# Changes to an antibody Fv against a BLUF domain-containing protein

The target was a BLUF domain-containing protein from Azovibrio restrictus.

Target sequence: MTTELIHLIYCSTATHEMSEAELLALLAVARAQNPLLRLTGMLLYGGGVFLQVLEGPAASVDMLYKKLERDPRHHSLFLLEREPIRERSFPDWSMGFHYVDTNSPAGADFAGAFSLRQPGQGLDKPDIRPGIALEILRQFARSQR

Starting Fv, with VH and VL each numbered sequentially: VH: QVQLQESGPGLVAPSQSLSITCTVSGFSLSYHSVNWVRQPPGKGLEWLGMIFSFGSTNYNSALKSRLSISKDNSKSQVFLKMNSLHTDDTARYYCARARLGVLAYWGQGTTVTVSS VL: DIVLTQSPASLSASVGETVTITCRASGNTNFLNAWYQQKQGKSPQLLVYYNSRLADGVPSRFSGSGSGTQYSLKINSLQPDDFGSYYCQHLGNHSTFGGGTKLEIK

Here is the predicted structure of the unmutated complex.
């Protein structure tokens, strides 16, 4: 009954500028549900754009992506990749988070949400495994500055 | 080795429908999206649409009413259908596999001429 | 939908020169962009994507840059094999190409 381990990487447009409270609520749900489905990943937000990496069993990833397609908090989802992987890039993260400040130090205000559960937060922390998913996230973060 | 090959009718009359098949090898349509792009003679590239690994589709907004993209994962084939052809639809038609959203692998293209 | 304005539409240059082709988007492309080369009678080939990342096998004399709504392709030390057409692309659910640049070597 083994399910193939995959990652899925997508980008989307938020329907409105997300507040800290809205992002915290979103993350709280993801962090509660993802371990039950053996999902890990990372979510980036900035400039009204989401970029997310989901890792886990293909059935769980696909099921979550179908729900995300119906989520009214974003639209114009663009699937960048869905492929088998040998190991997770974010094995210790039920859903990591990084805010990318496009206009101000407001990104510092969201840093607390990123660090709520684990030390060593952000894309520059040494406990994130290298791979193409991480490189895409870093490219996105640089492009929003 | 990733390969894509387009197969189409060559010559088609106006008002008829165009059907082109993209046969792929070296990758699975269950994990990769495929895009369709055309190029009229002497002109630039025009994106027509795409089909995602999950089967959902997006189309060029100006052509959406005439386009349909579908696939058969088990046959490794992607299909482009365009209705109500005009002479302006004369072009070389390409399929391309996206890698990280970019079109890294292209077929050779197939020329379709729409003429009476 | 994002509209791409690519300039120049045509360009003549000598071997050894450096040229730059520019693509301006009607909205922020969020690094979701690419550049392609197309030689006469051939399929397009990916050169650069995500502003500045070179595709495999592309010589380092090609480079890309960009931010926000504008991005560019630069070709250092032009070679005879570089003539052809160049296209920028916005990647997305409603993808678009720029109008193209025909590069002719003197």
């Amino acid at each position: 009954m083994t399910t193939e381990l995959i990652h899925l990487i997508y980008c989307s447009t938020a329907t409105h500028e997300m507040s800290e409270a809205e992002l915290l609520a979103l993350l709280a749900v993801a962090r509660a549900q993802n371990p039950l489905l053996r999902l890990t990943g990372m979510l980036l937000y900035g400039g009204g754009v989401f970029l997310q990496v989901l890792e886990g069993p293909a059935a769980s990833v696909d099921m979550l992506y179908k729900k995300l397609e119906r989520d009214p908090r974003h639209h114009s989802l663009f699937l960048l990749e869905r492929e088998p992987i040998r190991e997770r890039s974010f094995p210790d993260w039920s859903m990591g988070f990084h805010y990318v400040d496009t206009n101000s130090p407001a990104g510092a205000d969201f840093a607390g949400a990123f660090s709520l559960r684990q030390p060593g937060q952000g894309l520059d922390k040494p406990d994130i495994r290298p791979g193409i998913a991480l490189e895409i996230l870093r490219q996105f973060a640089r492009s929003q500055r | 080795q990733v390969q894509l090959q387009e197969s189409g009718p060559g010559l088609v009359a106006p008002s008829q429908s165009l059907s082109i098949t993209c046969t792929v090898s070296g990758f699975s349509l269950s994990y990769h999206s495929v895009n369709w792009v055309r190029q009229p003679p002497g002109k630039g590239l025009e994106w027509l649409g795409m089909i995602f690994s999950f089967g959902s589709t997006n189309y060029n907004s100006a052509l959406k009413s005439r386009l349909s993209i579908s696939k058969d994962n088990s046959k490794s084939q992607v299909f482009l259908k365009m209705n109500s052809l005009h002479t302006d639809d004369t072009a070389r038609y390409y399929c391309a596999r996206a890698r990280l959203g970019v079109l890294a692998y292209w077929g050779q293209g197939t020329t379709v001429t729409v003429s009476s | 939908d994002i509209v791409l304005t690519q300039s120049p539409a045509s360009l003549s240059a000598s071997v050894g020169e450096t040229v730059t082709i520019t693509c301006r988007a009607s909205g922020n492309t969020n690094f979701l962009n690419a550049w392609y080369q197309q030689k006469q009678g051939k399929s397009p080939q990916l050169l650069v994507y995500y502003n500045s990342r070179l595709a495999d096998g592309v010589p380092s004399r090609f480079s890309g840059s960009g931010s926000g709504t504008q991005y560019s392709l630069k070709i250092n030390s032009l070679q005879p094999d570089d003539f052809g057409s160049y296209y920028c692309q916005h990647l997305g659910n409603h993808s678009t190409f720029g109008g193209g640049t025909k590069l002719e070597i003197k």

All structures here were modeled, and the binding outcomes were predicted from those models rather than measured.

## 1. VH F54L

Predicted affinity rose with VH F54L, in CDR-H2. The phenylalanine had rested against target Y65 and R82, whereas the leucine kept only the R82 contact in this model. A smaller, more flexible hydrophobic side chain may have fitted more easily, but the contacts alone did not explain the gain. The change was carried forward.

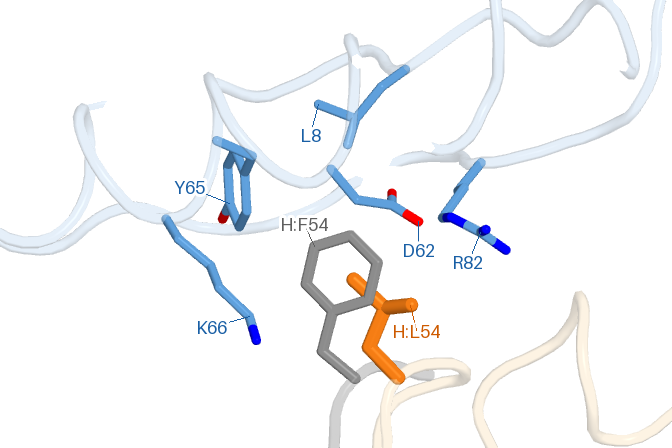
VH F54L near target Y65 and R82, with the old side chain in gray, the new one in orange and target residues in blue. The close-ups each come from a single predicted structure, whose polar contacts are dashed; the text follows the consensus of the predictions, so the two can differ.

## 2. VH H32K + VL F31L

The calculation favored VH H32K + VL F31L over the best design so far, and both changes were kept. In CDR-H1, the histidine had simply lain against target E83, while the lysine formed a salt bridge with it. In CDR-L1, the leucine retained the contact with target F140 and exchanged S143 for Q139. VL R53 also reached target Q139, and VL L32 lost its contact with target C11.

Pairing a reliably positive side chain with a glutamate was a plausible source of the gain, but neither change was tested alone.

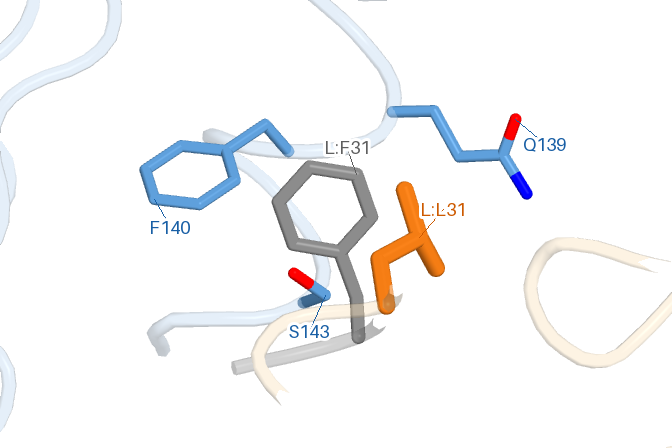
VL F31L beside target Q139, F140 and S143.

## 3. VH S33N

VH S33N left predicted affinity about where it was and was not kept. The CDR-H1 serine had made no consistent contact, and the longer asparagine formed a hydrogen bond to the backbone of target L79. A polar group gives up bonds to water to make such a contact, which may have canceled the benefit.

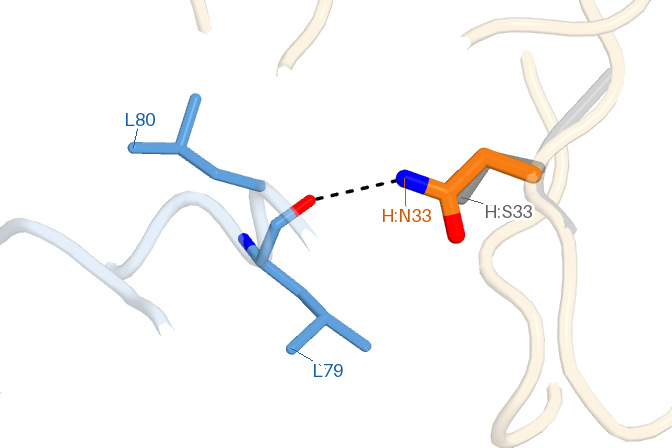
VH S33N with target L79 and L80.

## 4. VL N93L

With VL N93L, in CDR-L3, predicted affinity fell sharply, so the asparagine stayed. It had touched target S76 and hydrogen-bonded to that residue's backbone. Leucine contacted target S76 and F78 but could not supply the bond, and VH Y31 also lost its hydrogen bond to target E4. This suggested that the target loop around S76 needed a polar neighbor more than extra hydrophobic contact.

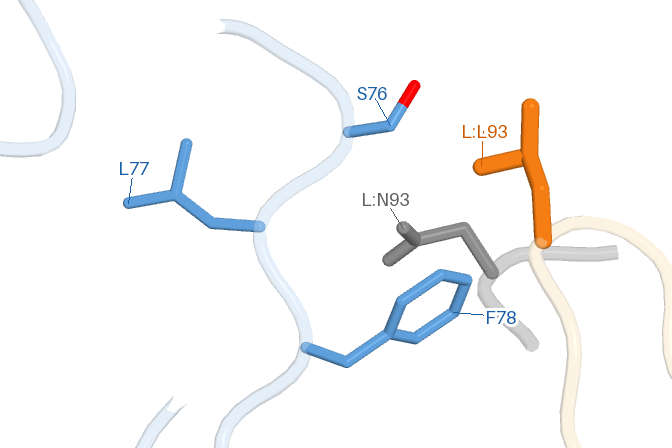
VL N93L alongside target S76, L77 and F78.

## 5. VH L100I

VH L100I ranked far lower than the best design so far and was dropped. The CDR-H3 leucine had nestled against target E81 and I132 while its backbone hydrogen-bonded to that of L80, in a target strand. Isoleucine kept the side-chain contacts and added target I136, but the backbone bond disappeared, as did the one between VL Y50 and target Q139.

Isoleucine branches closer to the main chain than leucine does, and that shape may have disturbed the loop's alignment with the strand.

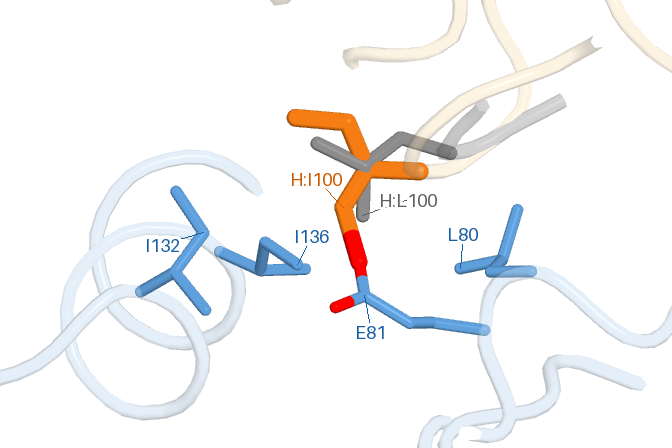
VH L100I among target L80, E81, I132 and I136.

## 6. VH F52Q

For VH F52Q, the predicted effect was positive, and this variant became the best design so far. The CDR-H2 phenylalanine had contacted target F78 and L79. Glutamine kept only L79, while nearby VH S56 gained a hydrogen bond to target E69. Replacing the rigid ring with a slimmer polar side chain may have let the loop settle better against this partly polar surface.

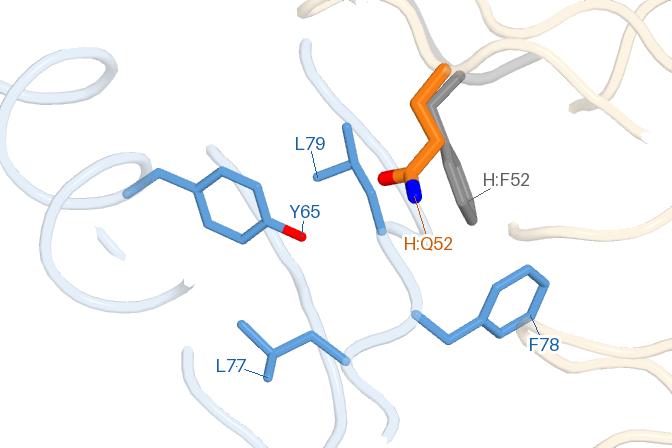
VH F52Q with target Y65, L77, F78 and L79.

## 7. VL L32P + VL L91F

VL L32P + VL L91F was disfavored by the calculation, and neither change was retained. VL L32 had grazed target C11, F78 and L80, whereas proline only brushed S143. At VL 91, both side chains met target F78.

The neighbors rearranged as well. VL L31 moved from target Q139 to C11 and F78, VL N30 lost a hydrogen bond to target Q144, and VH Q52 traded its packing against target L79 for a bond to that residue's backbone. Proline's restricted geometry may have reshaped CDR-L1, although its effect could not be separated from the phenylalanine's.

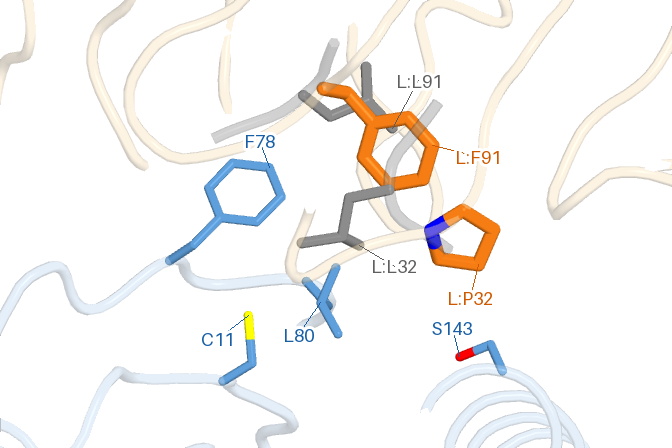
VL L32P + VL L91F near target C11, F78, L80 and S143.

## 8. VL Y50S

Predicted affinity fell with VL Y50S, which was discarded. The CDR-L2 tyrosine had leaned on I136 in a target helix and shared a backbone hydrogen bond with Q139. Serine made no lasting contact with the target. It still offered a hydroxyl, but was probably too short to replace the ring against the helix.

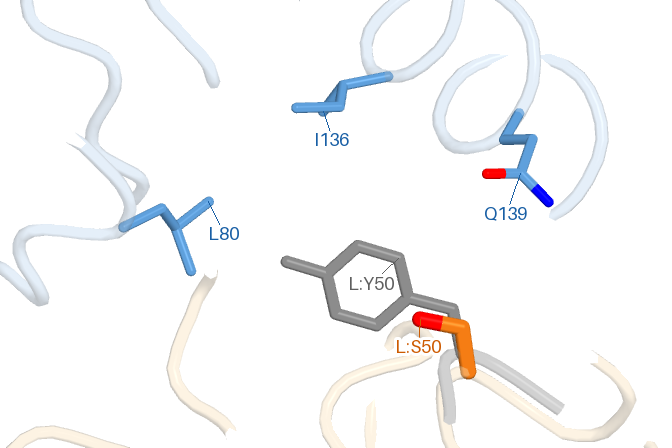
VL Y50S with target L80, I136 and Q139.

## 9. VL L32F

The predicted effect of VL L32F was neutral, so leucine remained. Where leucine had only skimmed target C11, F78 and L80, phenylalanine sat firmly against C11, L80 and F140. This hydrophobic patch evidently had room for a ring, though the contacts did not reveal why filling it brought no advantage.

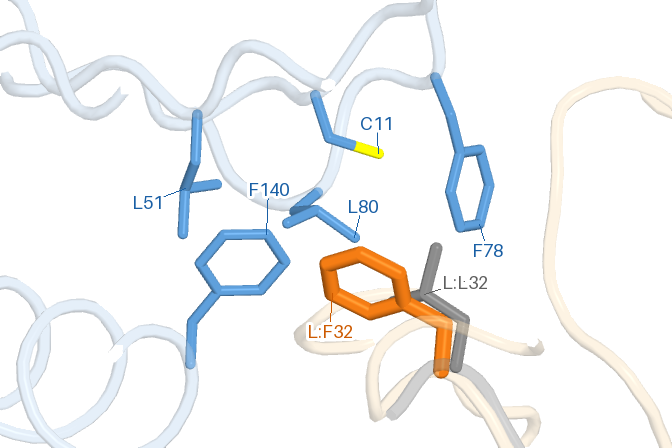
VL L32F among target C11, F78, L80 and F140.

## 10. VH Q52E + VL G92S

VH Q52E + VL G92S ranked about level with the best design so far and was not adopted. Glutamate preserved the contact with target L79 and added a hydrogen bond to its backbone, but brought a negative charge close to target E69. At VL 92, serine touched target F78 as lightly as glycine had. The new bond and the repulsion may have offset each other, though the paired changes left that uncertain.

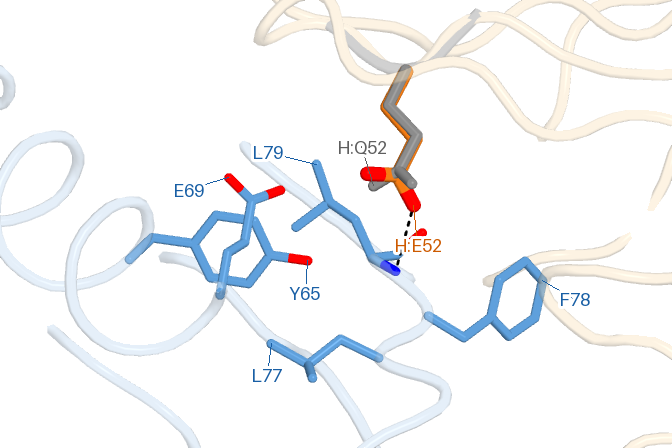
VH Q52E near target Y65, E69 and L79.

## 11. VL N93D

The calculation was essentially indifferent to VL N93D, and asparagine was retained. In the model of the best design so far, it contacted target S76 without a hydrogen bond. Aspartate kept that contact and bonded to S76, while VH Q52 gained a bond to the backbone of target L79. Set beside VL N93L, this suggested that a small polar side chain mattered here, whether neutral or acidic.

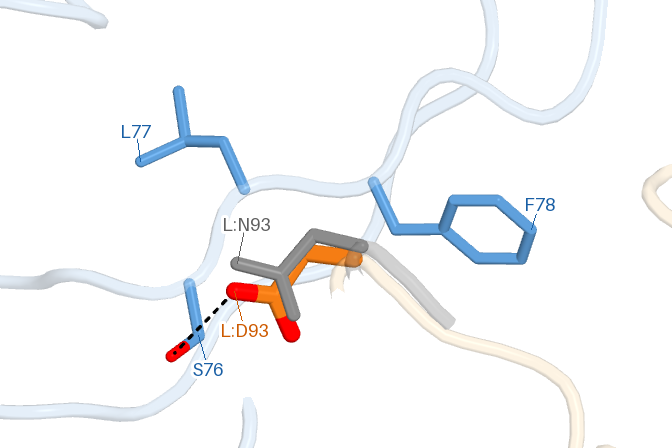
VL N93D beside target S76, L77 and F78.

## 12. VH S56Y + VL L91A

Predicted affinity hardly moved with VH S56Y + VL L91A, and the pair was set aside. Tyrosine replaced the serine's hydrogen bond to target E69 with packing against Y65 and E69. Alanine, despite being shorter than leucine, still reached target F78. Elsewhere, VL L32 settled against target L80 and VH L100 lost touch with target I132. Either both changes were tolerated, or a gain from one masked a loss from the other.

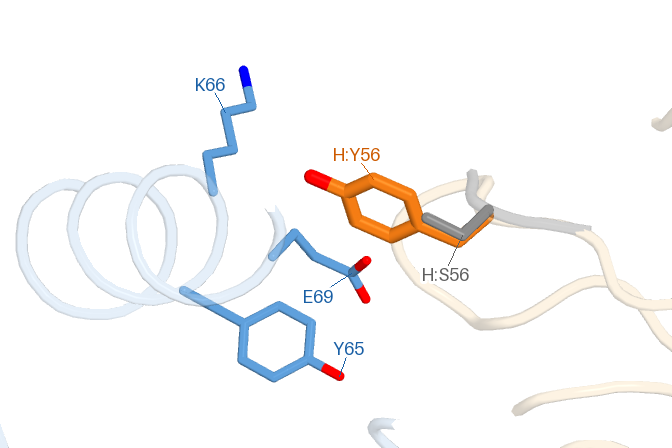
VH S56Y with target Y65, K66 and E69.

## 13. VH Y31R + VL Y50H

VH Y31R + VL Y50H had a strongly negative predicted effect, and both tyrosines stayed. VH Y31 had hydrogen-bonded to target E4 and lain across R82, E83 and P84. Arginine made a salt bridge with E4, but kept only P84 from that stretch and placed its positive charge near R82. At VL 50, histidine lost the target I136 contact and the backbone bond with Q139, which it now only grazed.

VH S30 also lost its backbone bond with target R82, VH L54 left target D62, and VH Q52 switched from packing against target L79 to bonding with its backbone. Lost aromatic contact and charge repulsion probably outweighed the salt bridge, but neither change could be assigned the whole penalty.

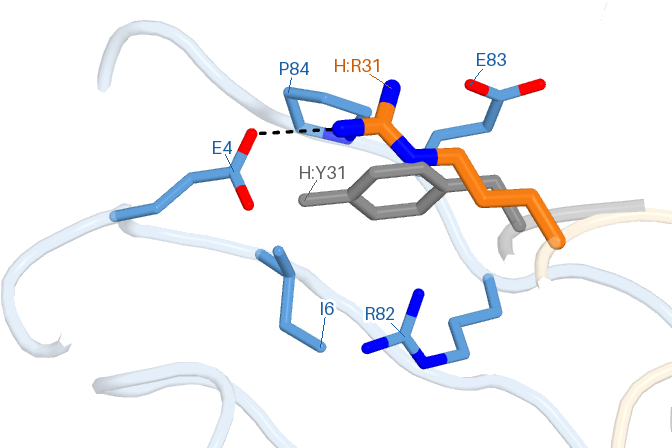
VH Y31R near target E4, R82, E83 and P84.

## 14. VL Y50F

VL Y50F ranked about the same as the best design so far and was not carried forward. Phenylalanine reproduced both the contact with target I136 and the backbone hydrogen bond with Q139. Together with the serine and histidine variants, this implied that the large hydrophobic ring mattered and the hydroxyl was dispensable.

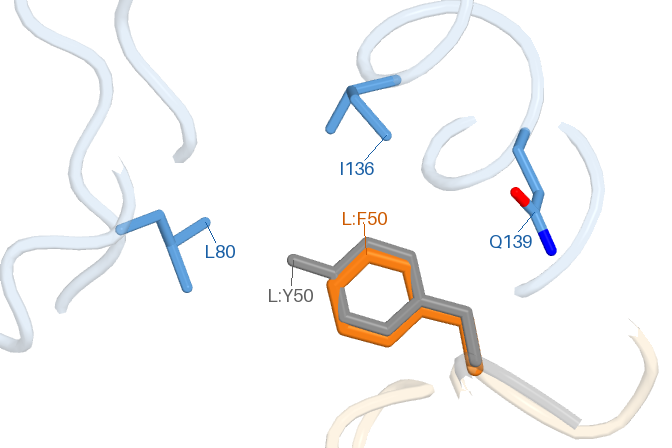
VL Y50F beside target L80, I136 and Q139.

## The resulting design

The best design overall was variant 6, carrying VH H32K + VH F52Q + VH F54L + VL F31L. It ranked far higher than the starting Fv, and its interface was predicted with confidence.

Final sequence: VH: QVQLQESGPGLVAPSQSLSITCTVSGFSLSYKSVNWVRQPPGKGLEWLGMIQSLGSTNYNSALKSRLSISKDNSKSQVFLKMNSLHTDDTARYYCARARLGVLAYWGQGTTVTVSS VL: DIVLTQSPASLSASVGETVTITCRASGNTNLLNAWYQQKQGKSPQLLVYYNSRLADGVPSRFSGSGSGTQYSLKINSLQPDDFGSYYCQHLGNHSTFGGGTKLEIK

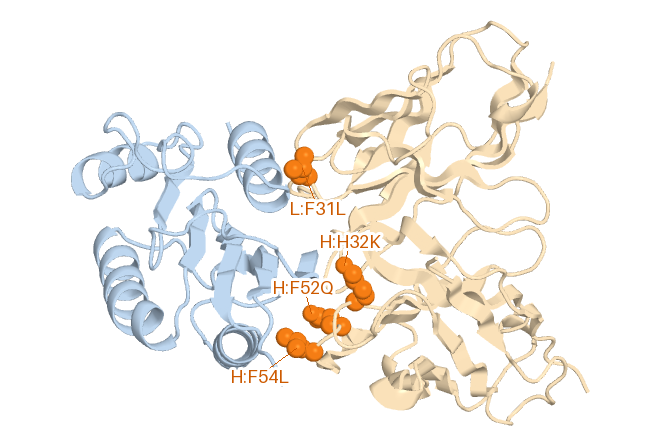
The whole final complex, with the target in pale blue, the binder in pale orange and side chains that differ from the start as orange spheres.

## What the predictions favored

The modeled interface centered on the target strand from F78 to P84. The predictions favored leucine at VH 100, whose backbone joined that of VH G101 in bonding to target L80. They also favored tyrosine at VH 31 and lysine at VH 32, facing target E83, although both were judged only through paired changes. In CDR-H2, glutamine at VH 52 and leucine at VH 54 each outranked phenylalanine. VH M50 and VL L91 supplied hydrophobic contact with target F78.

Along the target helix, the calculation preferred tyrosine or phenylalanine at VL 50 against I136, with leucine at VL 31 supported as part of a pair. Beside target S76, it preferred asparagine or aspartate at VL 93.

The predictions argued against isoleucine at VH 100, leucine at VL 93 and a small polar residue at VL 50, as well as the pairs VL L32P + VL L91F and VH Y31R + VL Y50H. Extra hydrogen bonds or hydrophobic contacts often brought no predicted gain, whereas every disfavored variant had lost an existing hydrogen bond, usually one involving the backbone.